# A nanobody against a helix and strand of a UPF0102 protein

A tyrosine stands on a helix of the bacterial UPF0102 protein AUJ75_00575, between a hydrophobic patch and the edge of a strand. This surface is the target for a 117-residue nanobody. All structures and binding effects described here are inferred by computation, not observed.

Target: MHNTGKGRFGEAVAVRFLKKRGYSILNKNYRCRFGEMDIIAREGATLCFIEVKFRYDTRYGLPEESITPKKIFRLYKIADYYLSYNGLADISCRFDVVSIMKNEKGLLDIKVIKEAF

Starting binder: QVQLQESGGGLVQPGGSLRLSCAASGSIFDVRATGWYRQAPGKQREPVAISPDKYGTLYAEPVKGRFTISRDNAQNKVYLQMNSLKPEDTAVYYCWLLPKGTNRWSWGQGTQVTVSS

Here is the predicted structure of the unmutated complex.
Amino acid sequence: MHNTGKGRFGEAVAVRFLKKRGYSILNKNYRCRFGEMDIIAREGATLCFIEVKFRYDTRYGLPEESITPKKIFRLYKIADYYLSYNGLADISCRFDVVSIMKNEKGLLDIKVIKEAF
Amino acid sequence: QVQLQESGGGLVQPGGSLRLSCAASGSIFDVRATGWYRQAPGKQREPVAISPDKYGTLYAEPVKGRFTISRDNAQNKVYLQMNSLKPEDTAVYYCWLLPKGTNRWSWGQGTQVTVSS
């Protein structure tokens, strides 16, 4: 099963950016029976479940990808499954978002939103 | 360190109702999310209801319209009202908190709910 080039590109950009910011990448495109988590990484002692959002500049009203309540519920399911499967209890973990926006000049503006939800 | 204690479980007939209560020790008023998970015998633990601080409350599909999460921040309590109970709702129910800042997922000890004729 192949993803679109845009999806893979956004995840690759996010991984590179996170590494430069001191994150240790544990999984990319983690899959389980409840769905998929884009990136699982560690920042210091904190396990981070990371969703990557890729969007174009919205100055001209282009749709912006958002994390729906339904997706948030699914991400909590996936996170708990990951923790249980790996025997990880009583650790710091949070949900982060990497927001990638391609501006009108074609440059990427990358942000990490910690504790996004 | 927050401790969570569930109560209100028990044996109930199909179609009946139960109200689960979760008391938090300590004075934690501000959380990223709170909710209820359940684990049926031989099954993976799964979220039933999640109430994030920035998003609307989410329910698992099998319980929508039957279960309602609520909380009393002044008393540090979280509730789960369960109506129209079915045998497939039989499980140990766990209260859960995700505190801001520390991000250490906190779990209660669990309370048994058994729905049987």
């Amino acid at each position: 099963m192949h993803n679109t080039g845009k999806g893979r590109f956004g995840e690759a950009v996010a991984v590179r950016f996170l590494k430069k910011r001191g994150y240790s990448i544990l999984n990319k495109n983690y899959r389980c029976r409840f769905g998929e988590m884009d990136i699982i990484a560690r920042e210091g002692a904190t396990l981070c479940f990371i969703e990557v959002k890729f969007r174009y500049d919205t100055r001209y009203g282009l749709p912006e990808e958002s994390i729906t309540p339904k997706k948030i519920f699914r991400l909590y399911k996936i996170a708990d499954y990951y923790l249980s499967y790996n025997g990880l209890a009583d650790i710091s973990c949070r949900f982060d978002v990497v927001s990638i926006m391609k501006n009108e000049k074609g440059l990427l503006d990358i942000k990490v939103i910690k504790e996004a939800f | 360190q927050v401790q969570l204690q569930e109560s209100g479980g028990g044996l109930v007939q199909p179609g009946g109702s139960l109200r689960l209560s979760c008391a938090a020790s300590g004075s934690i008023f501000d959380v990223r999310a709170t909710g209820w998970y359940r684990q049926a015998p031989g099954k993976q633990r799964e979220p039933v209801a999640i109430s994030p601080d920035k998003y609307g409350t989410l329910y698992a599909e099998p319980v929508k319209g039957r279960f309602t999460i609520s909380r009393d921040n002044a008393q540090n309590k979280v509730y789960l009202q369960m109506n129209s109970l079915k045998p497939e709702d039989t499980a140990v129910y766990y209260c859960w908190l995700l505190p801001k800042g520390t991000n250490r997922w906190s779990w209660g000890q669990g309370t048994q709910v058994t729905v049987s004729s």

Numbering runs sequentially along each chain, without an antibody scheme. The tyrosine is target Y76. Substitutions always belong to the binder, and each mutant is made from, and compared with, the baseline: the best design so far.

## CDR2 and CDR3 across the site

The first mutant combines I50L and Y55H in CDR2. I50 rests on target F73 and Y76, and Y55 on target I72 and F117. Compared with the baseline, it shows a large loss of predicted affinity. No reliable pose emerges. Reshaping one hydrophobic side chain while making another more polar may disrupt their joint fit.

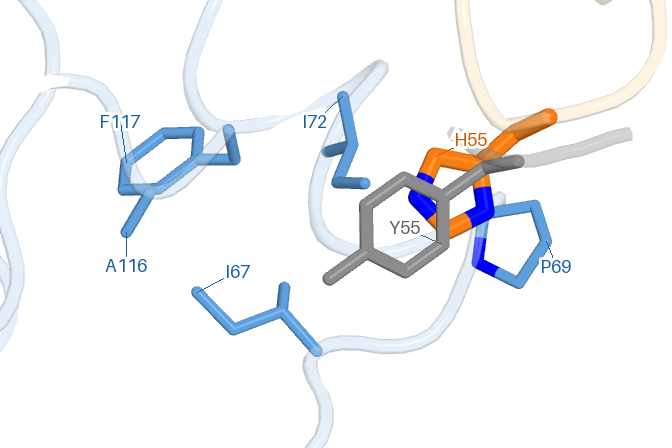
Y55H near target I72 and F117, with the old side chain gray, the new one orange and target residues blue. Dashes in these pictures mark polar contacts in a single prediction; the text goes by what most predictions agree on, which may be fewer bonds.

Next come K54Q and N103L. K54 grazes target E115 and A116, while N103, in CDR3, hydrogen-bonds backbone to backbone with target C93 and lies against R94 and E115. This mutant is predicted to bind far more loosely. The pose shifts: Q54 remains peripheral, but L103 loses the backbone bond and settles on target A79, L83, C93 and F95. Hydrophobic packing may be poor compensation for strand pairing.

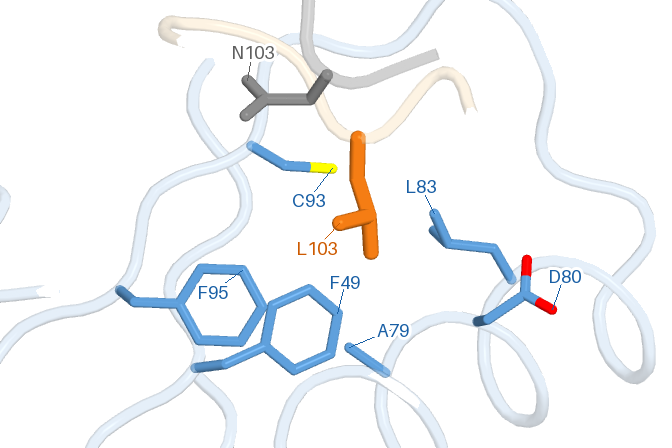
N103L with target A79, L83, C93 and F95, the old binder laid onto the new pose.

## Around the helix tyrosine

A33V and W96Y change two neighbors of target Y76, which A33 brushes and W96 packs against. The mutant loses much of its predicted affinity. Its placement is uncertain, so crowding by valine and lost ring surface are only possible explanations.

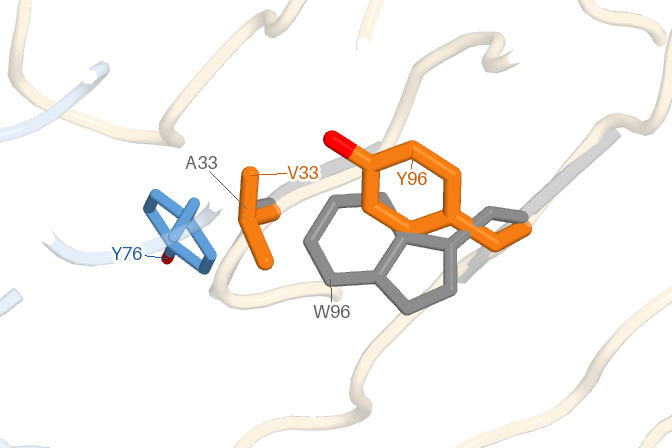
W96Y and A33V beside target Y76, the mutant laid onto the earlier pose.

W96Y is now paired with G101M, replacing a glycine whose backbone hydrogen-bonds to target E115. Of the two designs, the baseline is the better predicted binder by far. Again no dependable pose forms. The shared substitution suggests that Y76 needs tryptophan's broad ring, although W96Y is never tested alone.

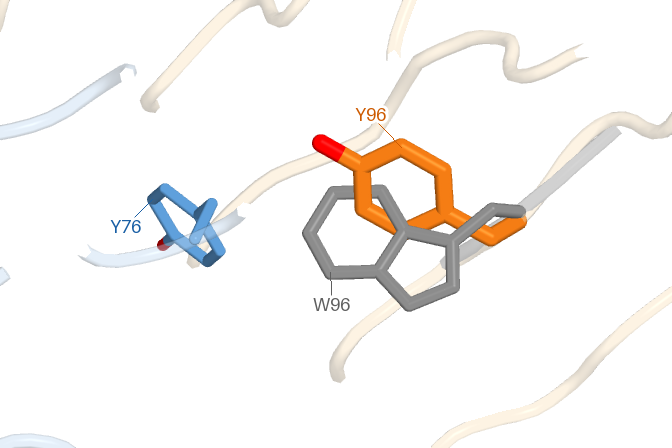
W96Y beside target Y76, the mutant laid onto the earlier pose.

## CDR2 and its neighbors

P52I and Y59F alter a proline with no steady target contact and a tyrosine that skims target F73. Predicted binding falls steeply. The mutant cannot be placed with confidence, and the contacts offer no explanation, though proline may hold CDR2 in shape.

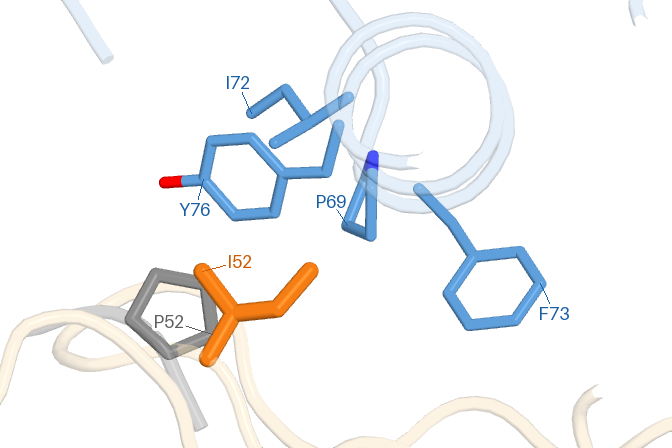
P52I with target P69, I72, F73 and Y76.

I50N and Y55N put amides where the baseline meets target F73 and Y76, and I72 and F117, respectively. This binder is expected to stick less well. In a shifted pose, N50 keeps F73 but loses Y76. N55 keeps I72 and bonds to the target's I67 backbone, but loses F117. Small polar groups probably cover this hydrophobic patch poorly.

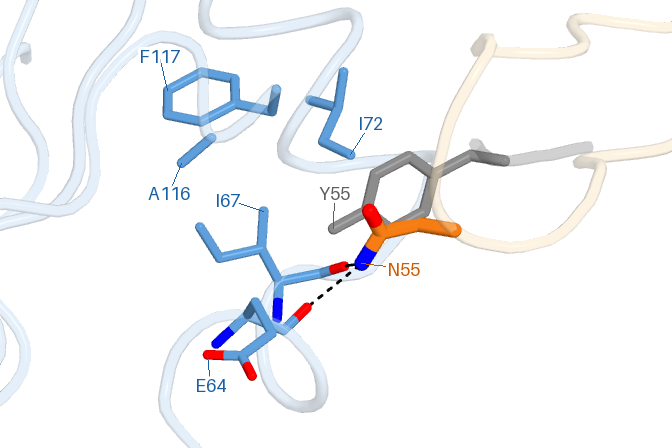
Y55N with target I67, I72 and F117.

Y59M and K100R replace residues that only brush target F73 and E115, respectively. The mutant shows lower predicted affinity than the baseline. Both contacts stay marginal, and binder N103 leaves E115, which hardly explains the result.

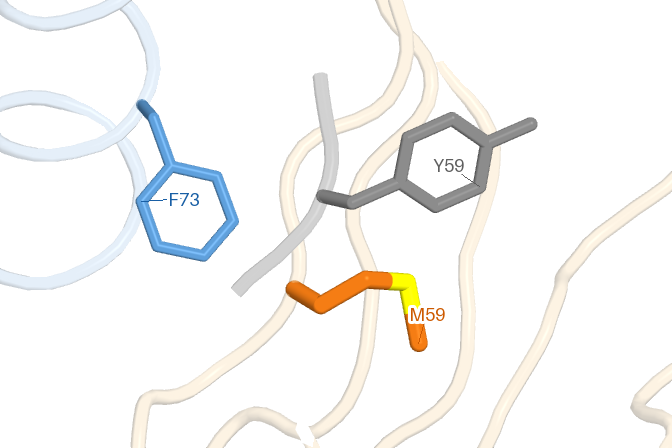
Y59M beside target F73.

Y55V and G101H change the ring on target I72 and F117 and the glycine bonded to target E115. The mutant is predicted to bind about as tightly as the baseline. V55 retains only I72, and H101 makes no steady contact. New hydrogen bonds from binder K54 and R104 to the target backbone at E115 and D90 may compensate.

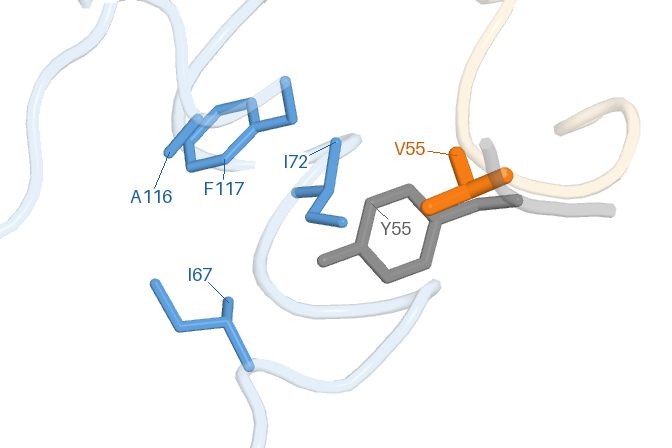
Y55V with target I67, I72 and F117.

L58I and R104I replace a leucine on target P69, I72 and F73 and an arginine salt-bridged to target D90. Predicted affinity is essentially kept, and the baseline stays. I58 has the same partners as leucine, while I104 packs on target D90 and I91, so the salt bridge appears replaceable.

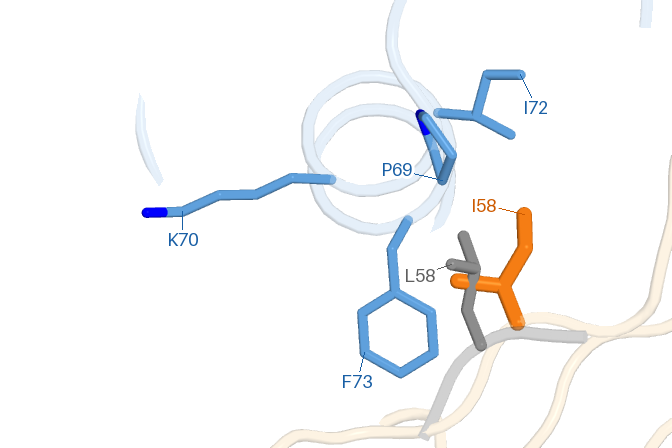
L58I with target P69, I72 and F73.

A33S and T57P alter the alanine grazing target Y76 and a threonine with no steady contact. The baseline is the better predicted binder. S33 hydrogen-bonds to Y76, and P57 stays clear of the target. Burying a hydroxyl may cost more than its bond returns, or proline may strain CDR2.

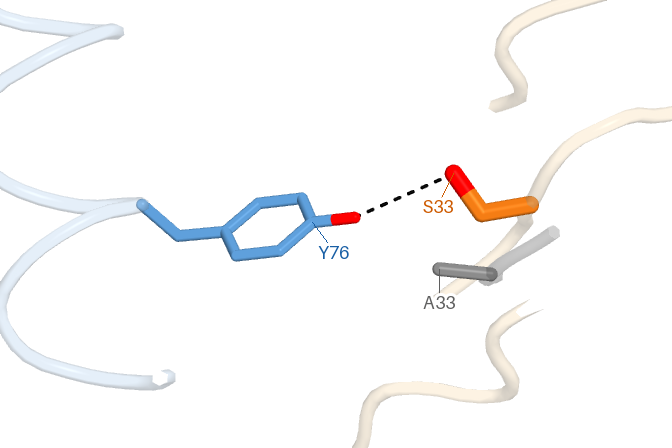
A33S beside target Y76.

L58A and P99S shorten the leucine on target P69, I72 and F73 and replace a CDR3 proline with no steady contact. Predicted binding rises, and this mutant becomes the baseline. A58 keeps P69 and F73, and S99 grazes target E115. Binder A33 now packs on Y76, while binder Y37 and R32 gain hydrogen bonds to target D80 and the E115 backbone. Either substitution could let the binder seat more closely.

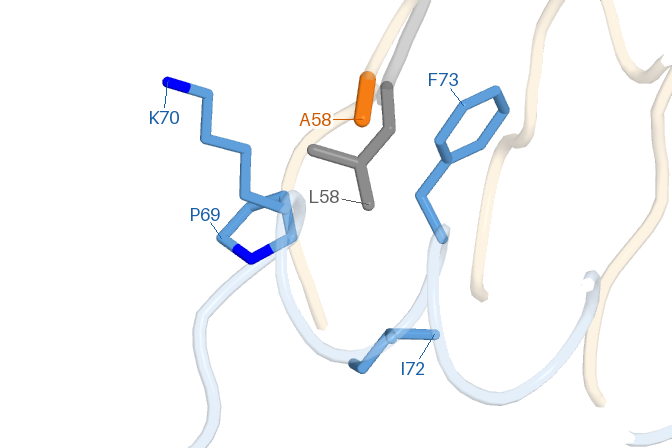
L58A with target P69, I72 and F73.

## The strand edge and the helix face

I28L changes a CDR1 residue with no steady contact, and N103G removes a side chain lying on target S92, C93 and R94. This binder is expected to stick better, and both substitutions are carried forward. L28 remains away from the target, while G103 preserves the backbone bond to C93. Together with N103L, this suggests that the backbone matters more here than side-chain packing.

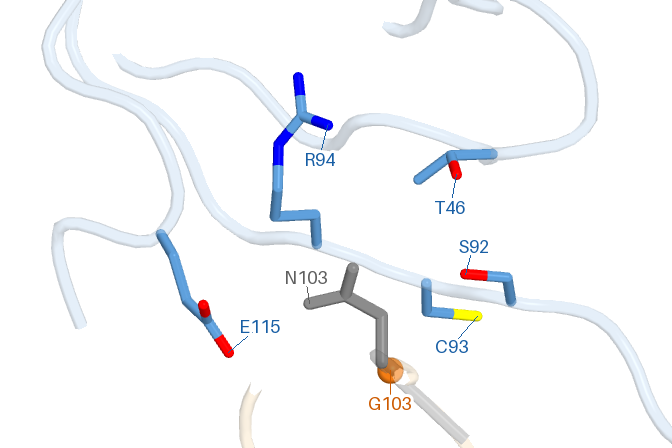
N103G with target S92, C93 and R94.

G56V and T57V alter two residues that just reach target P69. The mutant shows a large drop in predicted affinity. V56 packs on P69 and V57 still grazes it, but binder Y37 loses its hydrogen bond to target D80. The turn may require a backbone shape that glycine adopts easily and valine resists.

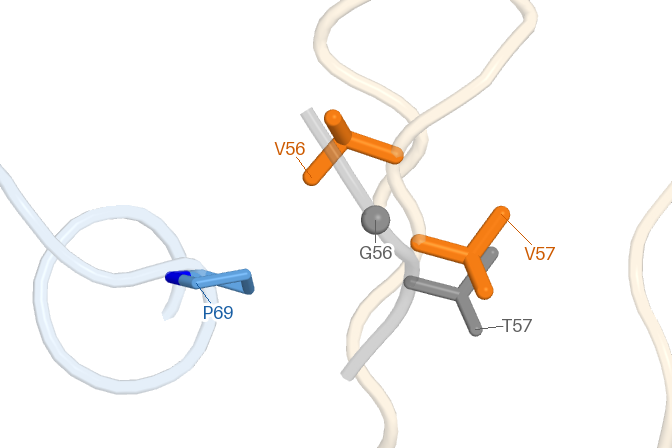
G56V and T57V beside target P69.

G56P revisits that glycine alongside W105F, replacing a ring on target Y76, L83 and C93. The mutant is predicted to bind much more loosely. The pose shifts, P56 has no steady contact, and F105 lies on target Y76, K77 and D80, away from L83 and C93. Phenylalanine may be too small to span helix and strand, though losing glycine could also be responsible.

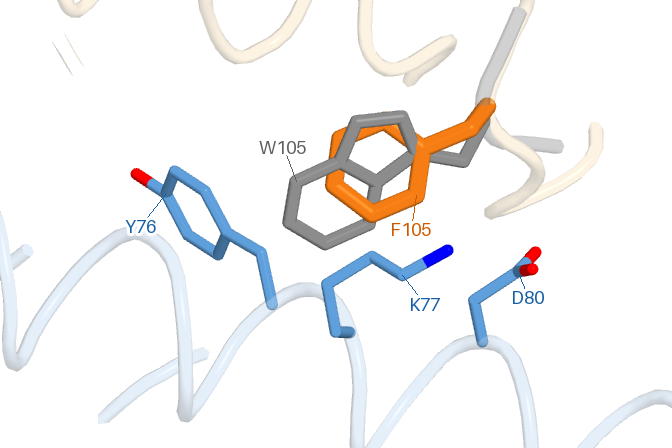
W105F with target Y76, K77 and D80, the old binder laid onto the new pose.

## The rim near E115

K54G and S99E replace a lysine now lacking steady contact and a serine grazing target E115. The mutant gains predicted affinity and becomes the baseline. Neither position makes a new contact, and binder R32 even loses its salt bridge to E115. The contacts do not explain the gain; loop shape or overall charge may contribute.

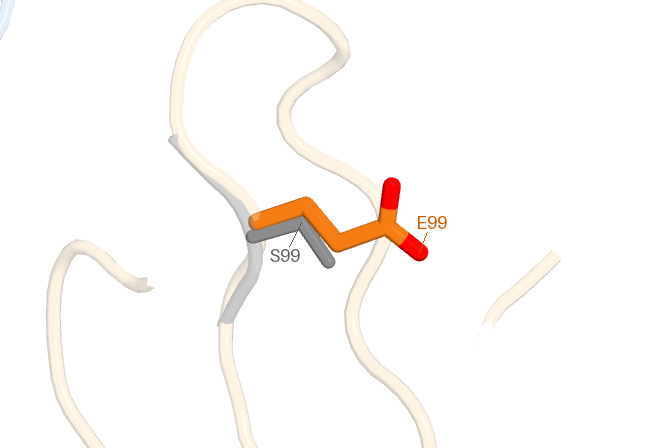
S99E, with no target residue close enough to be drawn.

Y59W and K100R replace the tyrosine skimming target F73 and a lysine now packed on target E115. The baseline is the better predicted binder. The new residues keep those contacts, but binder Y55 leaves target I67 and binder W105 leaves D80. Both positions also changed in the Y59M mutant, so their effects cannot be separated.

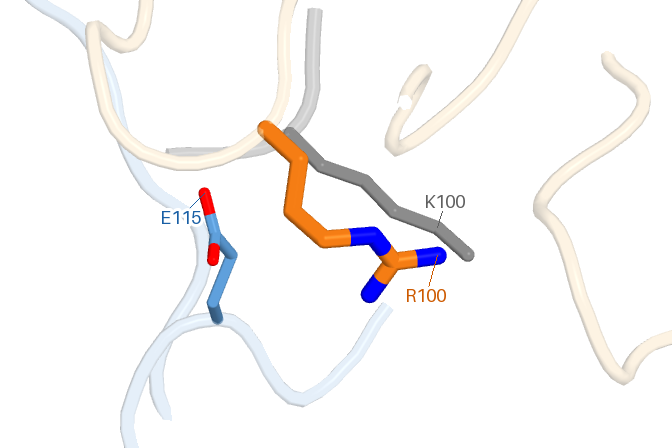
K100R beside target E115.

## The whole interface

The best design carries I28L, K54G, L58A, P99E and N103G. It has a confidently modelled interface and far better predicted binding than the start.

Final binder: QVQLQESGGGLVQPGGSLRLSCAASGSLFDVRATGWYRQAPGKQREPVAISPDGYGTAYAEPVKGRFTISRDNAQNKVYLQMNSLKPEDTAVYYCWLLEKGTGRWSWGQGTQVTVSS

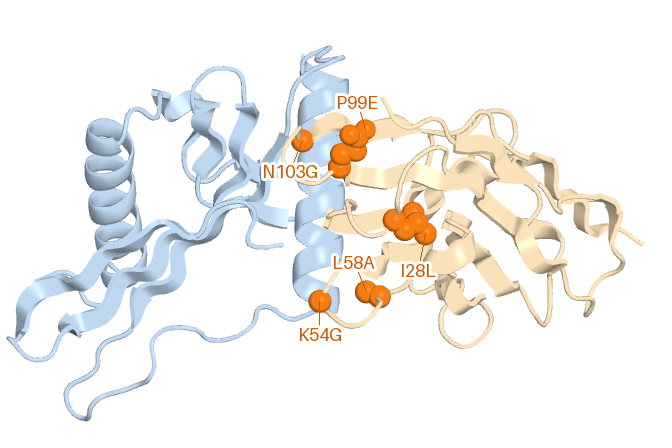
The final complex, with the target pale blue, the binder pale orange and side chains that differ from the start as orange spheres.

The predictions favor hydrophobic cover for the target's helix. Binder A33, I50, W96 and L98 surround Y76, P47 and I50 meet F73, and W105 reaches from Y76 to C93 and F95. Position 55 covers I72 with tyrosine or, in one pairing, valine, and alanine suffices at 58.

They also favor polar contacts alongside that core: binder Y37 and R45 at target D80, R32 at E115, and the backbone of T102 and G103 along S92 and C93.

Substitutions always came in pairs, so individual effects remain inferences. With that limit, the predictions favor keeping P52, G56, Y59 and K100, and avoiding smaller rings at 96 and 105, leucine at 103, and small polar residues against the hydrophobic patch.